Designing a minibinder against a DUF3768 domain-containing protein

The target is a DUF3768 domain-containing protein from Alphaproteobacteria.

Target sequence: MTNYKEQNTNILQSQIIVALNDRLRKYGVGGRIVMTQGIAALQQSVIHDIVQAIRSFNSFTEENDPHAEHDFGFVQIGQHSVFWKIDYYDESLSMHSPDKADPNVTVRVMTIMLADEY

Starting binder: MSEEERRRIAEQARRLVEEVLREFGVEGELRRNPGGYSALSPVDDEGYILYIKALPDPRDDDYLEVRAYRYRPDEPPEIQVLAYFKRVKIER

Predicted complex (target, then binder):
């Protein structure tokens, strides 16, 4: 059985991860935002609506966000089915982050893509 | 995961990075990473670099994600467009 210190540390790390992910998604701060060429080819007004829908996304559930990290989601804009996801890399973007709760060793990258590109 | 399997995945990642270098007609220094491969081009005449990565998808370990970022190191845009994005099933 995990002791109290380990359980509390895991809870705090999860809360930190959510806060960092939400900050990037909502405000574009603390990471990089990229889109695929499929998204970039859409009309500017549609791209704007997609980005705004991602910023305001609030439909996290135990089913679609089982770790409560707010690192993946789906939005529908007109006929366009869009996924967004946040991934965690090391400082050189060469491997996965050694500690996704530590922004000093993590580069967060949010990717916006068409569902059929995923 | 065994060391042999990890090496095989890295070899697949290398081939994918090399294919992207050829597609863009650029040279780049290949570098093996713990989970895959990457390459970084020299800065071109317009001040851009091409950075290519092939790493396992953290959300689905049956796939490698191959990405290329083309950007000016001194002028990062607010939202970047990936120059290349493809998911490729890992050969096991």
């Amino acid at each position: 059985m995990t002791n109290y210190k380990e359980q509390n540390t895991n809870i705090l790390q999860s809360q930190i991860i959510v806060a960092l992910n939400d900050r990037l998604r909502k405000y574009g701060v603390g990471g990089r935002i990229v889109m695929t060429q499929g998204i970039a080819a859409l009309q500017q007004s549609v791209i704007h609506d997609i980005v705004q829908a991602i910023r305001s996304f609030n439909s996290f559930t135990e089913e679609n966000d089982p770790h409560a990290e707010h690192d993946f989601g789906f939005v529908q804009i007109g006929q366009h089915s869009v996924f967004w996801k946040i991934d965690y890399y090391d400082e050189s973007l060469s491997m996965h982050s050694p500690d996704k709760a530590d922004p000093n060793v993590t580069v967060r990258v949010m990717t916006i893509m068409l569902a059929d590109e995923y | 995961m065994s060391e042999e399997e990890r090496r095989r995945i890295a070899e697949q990642a290398r081939r994918l990075v090399e294919e992207v270098l050829r597609e863009f007609g650029v040279e780049g220094e290949l570098r093996r990473n713990p989970g895959g491969y990457s390459a970084l081009s020299p800065v071109d005449d317009e001040g851009y670099i091409l950075y290519i990565k092939a790493l396992p998808d953290p959300r689905d370990d049956d796939y490698l994600e191959v990405r290329a970022y083309r950007y000016r190191p001194d002028e990062p845009p607010e939202i970047q467009v990936l120059a290349y994005f493809k998911r490729v099933k890992i050969e096991r």

Every structure and outcome here is a computed prediction, with no laboratory measurement behind it.

1. Problem: Is predicted binding lower or higher after Q80L and R87K? Solution: Much lower. In the starting binder, loop residue Gln80 forms backbone hydrogen bonds with target Ile33 and Met35, while Arg87 rests against target Tyr118. The variant cannot be placed reliably, so contacts offer no explanation. The starting design remains the current lead.

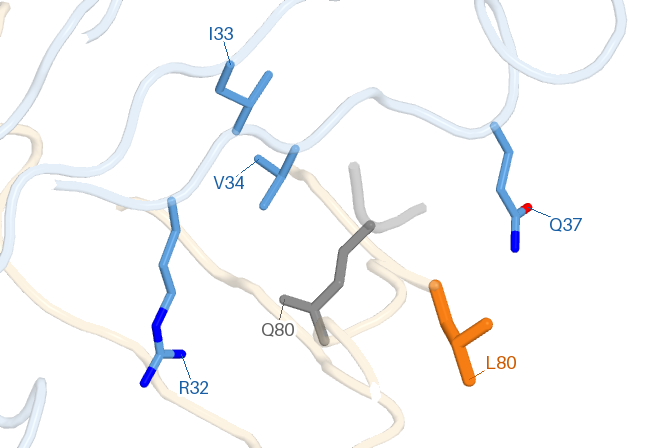
Q80L, overlaid on the earlier pose, with the old side chain gray, the new one orange, and target Arg32, Ile33, Val34 and Gln37 blue. Dashes in these pictures mark polar contacts in a single prediction; the discussion ignores those that don't recur across predictions.

2. Problem: Could L55V, D57S and Q80M cost the binder some of its grip? Solution: Yes, the modelled grip loosens greatly. Binder Leu55 lies against target Tyr89, Ser94 and Met95, and binder Asp57 pairs with target Lys85. Valine shortens one side chain and serine uncharges the other, but without a dependable pose the cause is uncertain.

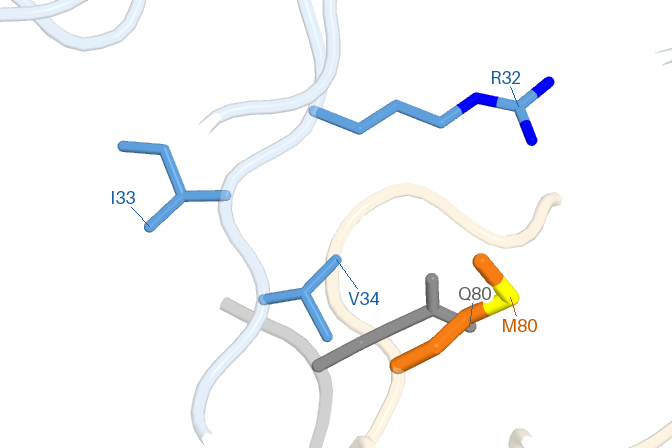
Q80M beside target Arg32, Ile33 and Val34.

3. Problem: Does P34M sacrifice binding strength? Solution: Yes, predicted strength falls. The binder's loop proline sits against target Met95, whereas methionine only grazes target His96. Binder Asp57 also loses its salt bridge. Proline's rigid ring may help hold this loop in place.

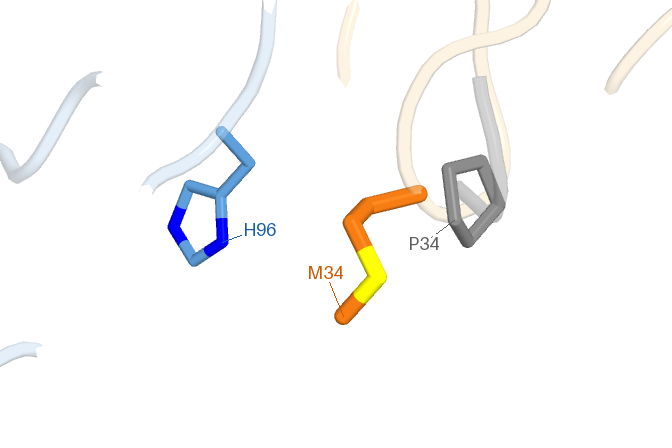
P34M near target His96, with the old binder overlaid on the new pose.

4. Problem: Is predicted binding lower or higher after E78W and L82S? Solution: Much lower, with no reliable placement. Binder Glu78 hardly reaches the target, but Leu82, in the same loop, contacts target Val34 and pairs backbones with Met35. Losing that hydrophobic side chain plausibly hurts, though the tryptophan could too.

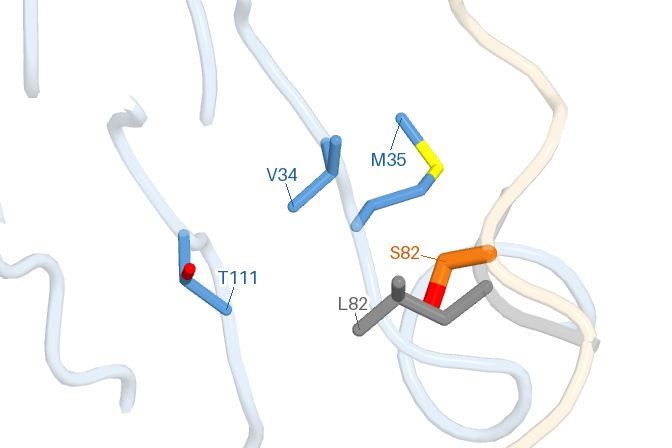
L82S, overlaid on the earlier pose, near target Val34, Met35 and Thr111.

5. Problem: Could K53I cost the binder some grip? Solution: No, the modelled grip tightens greatly. On the binder's third strand, lysine leans on target Leu93; isoleucine meets Ser94 instead. Binder Asn33 gains a hydrogen bond to that serine's backbone, and binder Leu55 reaches target His96. An uncharged, strand-favoring side chain probably suits this uncharged patch. This variant becomes the current lead.

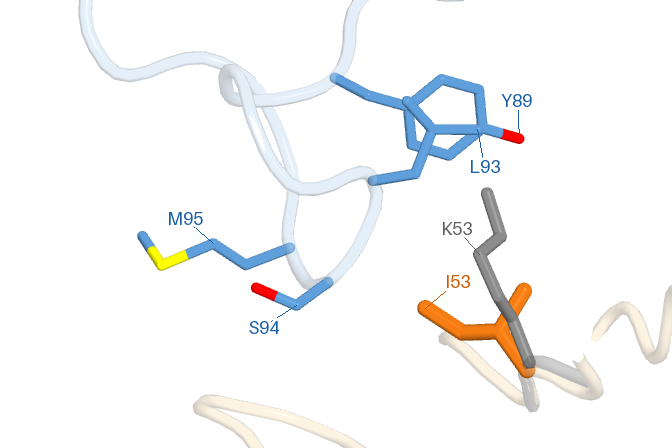
K53I among target Tyr89, Leu93, Ser94 and Met95.

6. Problem: Do I79R and R87Q sacrifice binding strength? Solution: Yes, predicted strength drops sharply. Binder Ile79 touches target Ile33, and binder Arg87 touches target Tyr118. Charging a hydrophobic contact or shortening the arginine might be responsible, but no trustworthy pose emerges.

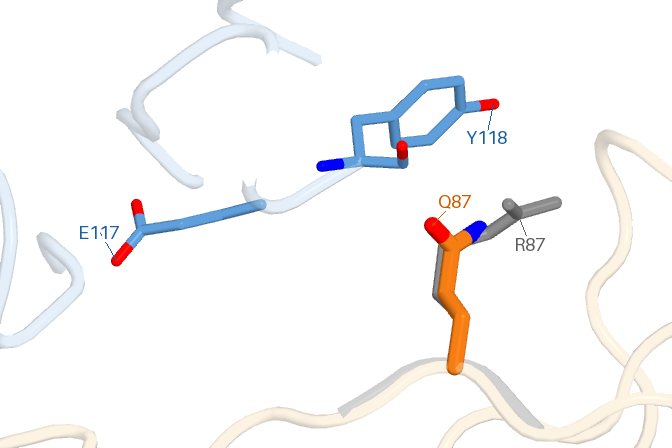
R87Q, overlaid on the earlier pose, beside target Glu117 and Tyr118.

7. Problem: Is predicted binding lower or higher after P56I and P77Y? Solution: Higher. Binder position 56 keeps its backbone hydrogen bond to target His96. In the binder's loop, Tyr77 lies against target Arg32, where proline makes no lasting contact. Aromatic rings suit arginine's flat, charged end, although neither substitution is tested alone. Both join the current lead.

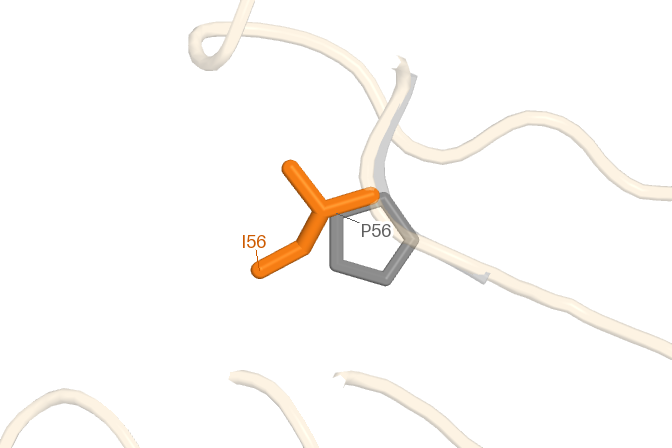
P56I, with no target residue close enough to draw.

8. Problem: Could S38V, R67K and V81S loosen the binder's grip? Solution: Yes, the predicted loss is large. Binder Val38 gains contact with target Ser94. On the fourth strand, Lys67 retains arginine's salt bridge to target Asp87 but trades target Thr111 for a hydrogen bond to Tyr89. Binder Ser81 gives up valine's packing against target Met35, Gln37 and Ala40. Either loss could outweigh the gains.

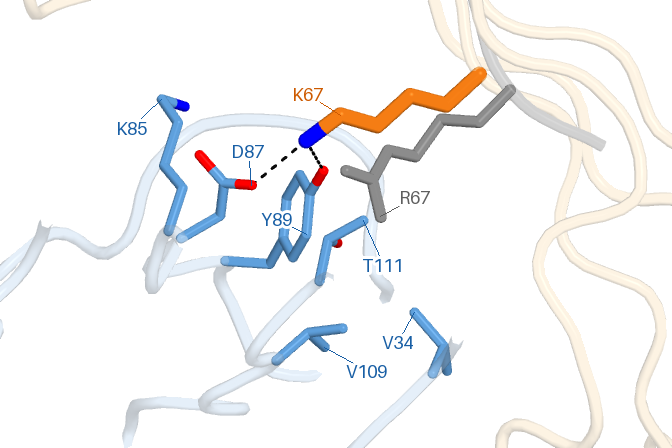
R67K near target Lys85, Asp87, Tyr89 and Thr111.

9. Problem: Does L55N sacrifice binding strength? Solution: Yes, predicted strength falls steeply. The binder's leucine nestles against target Tyr89, Met95 and His96. Asparagine instead hydrogen-bonds to the backbone of target Leu93 and Ser94, and binder Ile56 loses its bond to target His96. New polar bonds apparently cannot replace this hydrophobic fit.

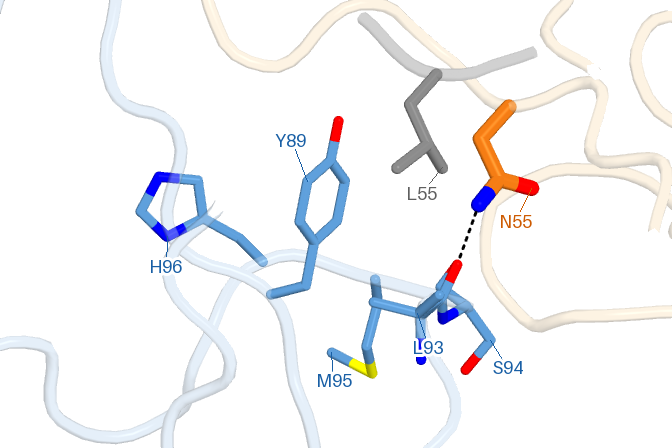
L55N among target Tyr89, Leu93, Ser94, Met95 and His96.

10. Problem: Is predicted binding lower or higher after Y51Q, P58S and Y69F? Solution: Higher. Binder Gln51 still touches target Leu93, while its hydrogen bond moves from that residue's backbone to Ser92's. Binder Ser58 exchanges proline's contact with target His96 for a hydrogen bond to Asp87. Binder Phe69, lacking the hydroxyl, reaches target Tyr89 as well as Leu93. Their contributions cannot be separated, and all enter the current lead.

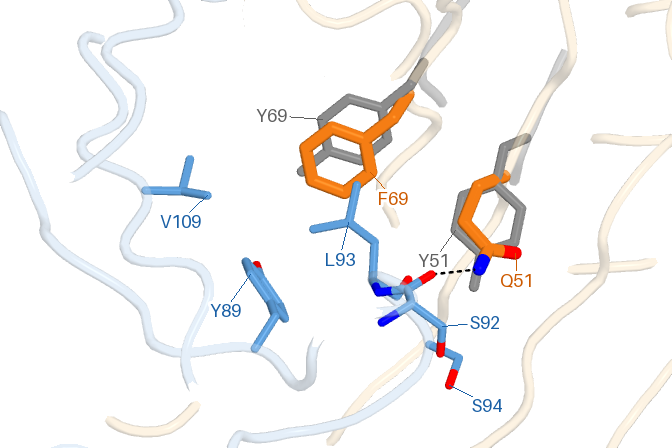
Y51Q and Y69F near target Tyr89, Ser92 and Leu93.

11. Problem: Could L55F and R87F cost the binder some grip? Solution: Yes, the modelled grip weakens severely. Rings replace the leucine facing target Tyr89, Met95 and His96 and the arginine facing target Tyr118. They may fit poorly, but there is no reliable pose to confirm it.

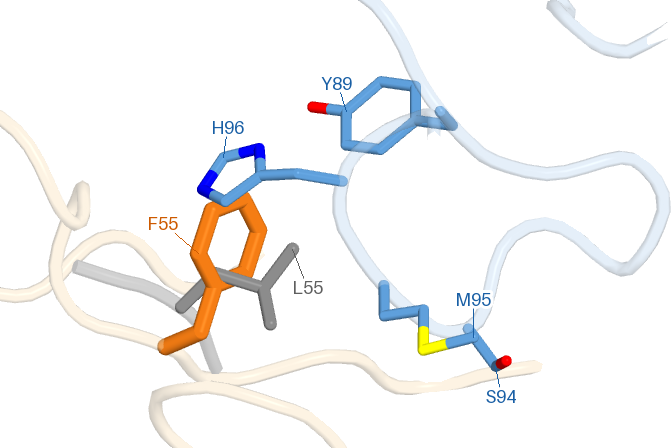
L55F, overlaid on the earlier pose, near target Tyr89, Met95 and His96.

12. Problem: Does R59Q sacrifice binding strength? Solution: No, predicted strength is essentially preserved. In this binder loop, glutamine replaces the salt bridge to target Asp71 with a hydrogen bond and still lies along target Phe72 and Lys85. The charge therefore seems dispensable. The current lead keeps arginine.

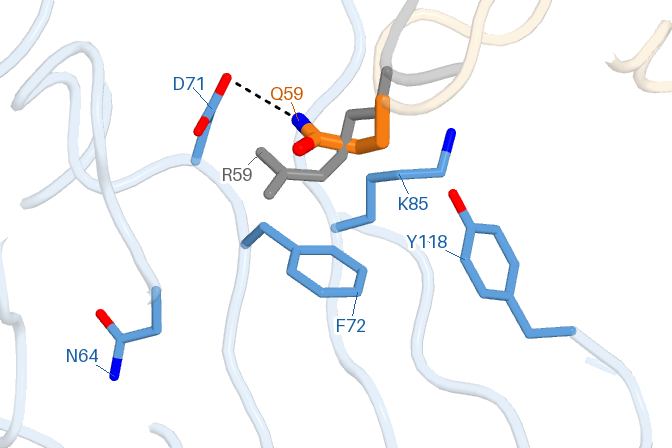
R59Q beside target Asp71, Phe72 and Lys85.

13. Problem: Is predicted binding lower or higher after E65P and V81T? Solution: Lower. Binder Thr81 preserves valine's contacts with target Gln37 and Ala40, but Pro65 forfeits glutamate's salt bridge to target Lys85. Proline also suits strands poorly, making it the likelier, though unproven, cause.

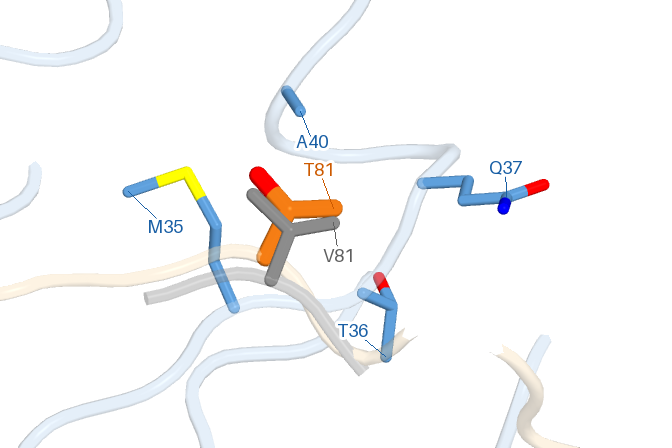
V81T near target Met35, Thr36, Gln37 and Ala40.

14. Problem: Could N33S, L55K and R87P cost the binder some grip? Solution: Yes, the predicted grip is far looser. Binder Ser33 lacks asparagine's hydrogen bond to target Ser94, and binder Lys55 loses leucine's contact with target Met95. Binder Pro87 still touches target Tyr118. A charge at hydrophobic position 55 may contribute, as may proline in the fifth strand.

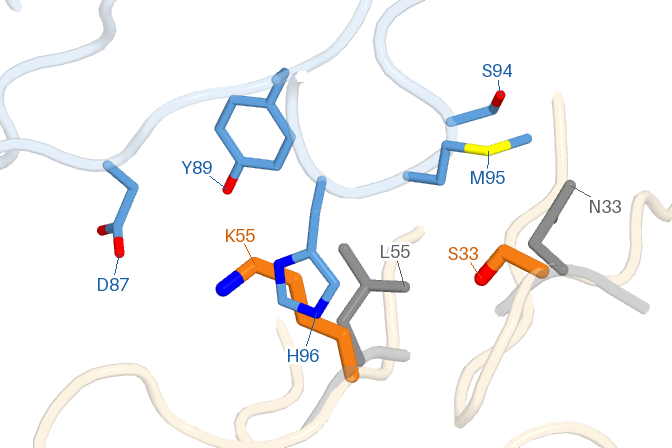
L55K and N33S near target Tyr89, Ser94, Met95 and His96.

15. Problem: Does L55Y sacrifice binding strength? Solution: Yes, predicted strength declines. Unlike leucine, tyrosine finds no stable target contact, and binder Gln51 and Ile56 lose their hydrogen bonds to target Ser92 and His96. The site appears to select for size and shape as well as hydrophobicity.

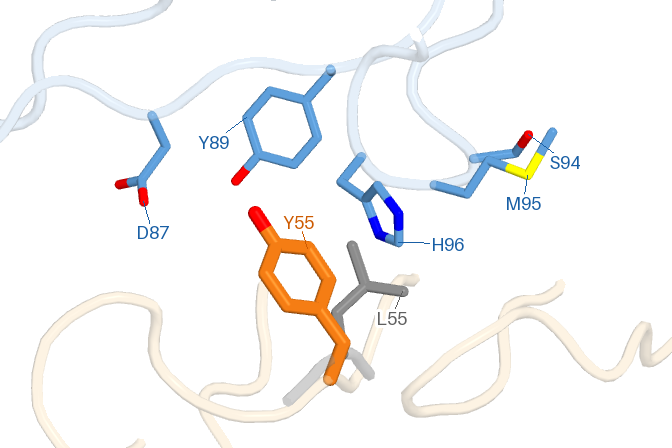
L55Y with target Tyr89, Ser94, Met95 and His96.

16. Problem: Is predicted binding lower or higher after N33L, I53E and F69M? Solution: Much lower. Binder Leu33 touches target Ser94 without asparagine's hydrogen bond. Binder Glu53 and Met69 both abandon target Tyr89 and merely brush the surface. This fits a preference for uncharged packing at position 53, without isolating it.

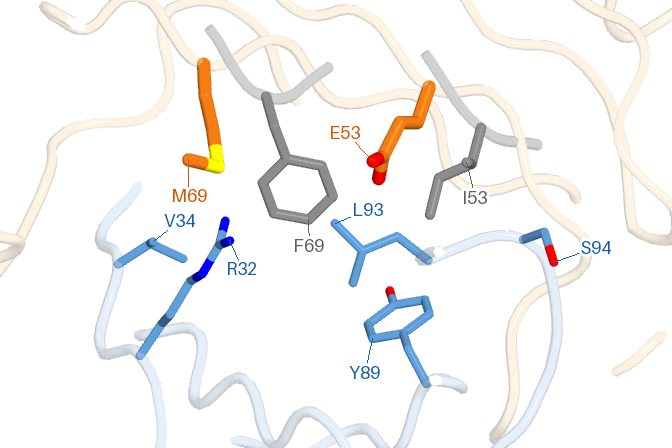
I53E and F69M with target Arg32, Val34, Tyr89, Leu93 and Ser94.

17. Problem: Could R59Y and R87L cost the binder some grip? Solution: Yes, the modelled grip loosens greatly. The binder's arginines engage target Asp71, Phe72, Lys85 and Tyr118; neither replacement holds a lasting contact, and the binder shifts position. Long polar side chains may help anchor these sites.

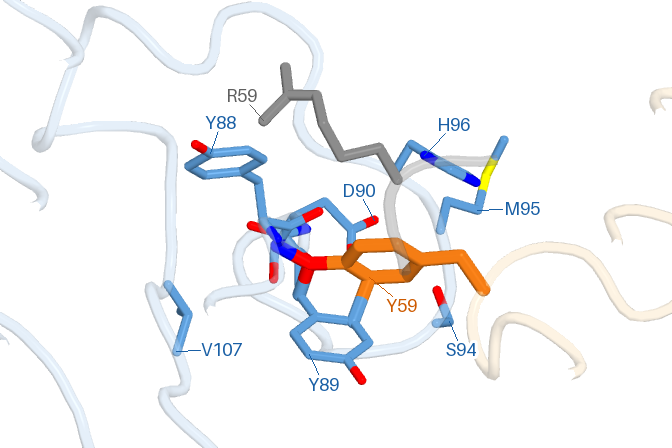
R59Y with target Tyr88, Tyr89, Asp90 and His96, the old binder overlaid on the new pose.

The best design overall is variant 10, carrying Y51Q, K53I, P56I, P58S, Y69F and P77Y. It is predicted to bind far better than the starting design.

Final binder: MSEEERRRIAEQARRLVEEVLREFGVEGELRRNPGGYSALSPVDDEGYILQIIALIDSRDDDYLEVRAFRYRPDEPYEIQVLAYFKRVKIER

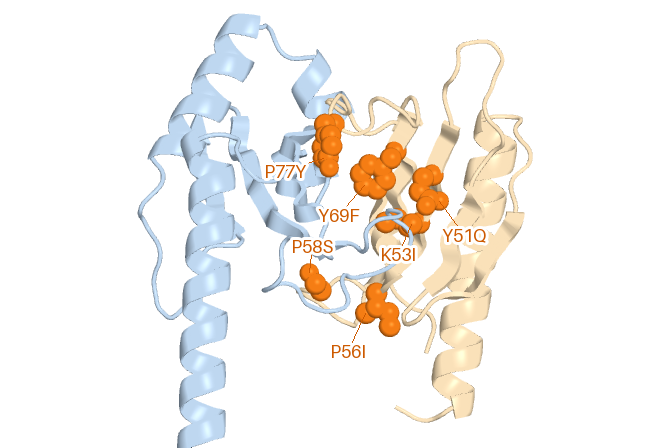
The final complex, with the target pale blue, the binder pale orange, and side chains that differ from the start as orange spheres.

What does this target want? The predictions favor close hydrophobic packing around target Tyr89 and the loop from Leu93 to His96. The clearest evidence supports isoleucine at binder position 53 and leucine at 55. Binder Gln51, Ser58 and Phe69 are favored as a group, as are Ile56 and Tyr77, whose ring meets target Arg32.

Around this core, the predictions favor keeping binder Pro34 against target Met95, Glu65 opposite target Lys85, Arg67 opposite target Asp87, and arginine or glutamine at 59 near target Asp71. They also support retaining binder Asn33, Val81, Leu82, Arg87 and the backbone pairing with target Met35, although only combined substitutions test these. They disfavor charge at binder position 53, polar or aromatic residues at 55 and, more tentatively, new prolines in the contacting strands.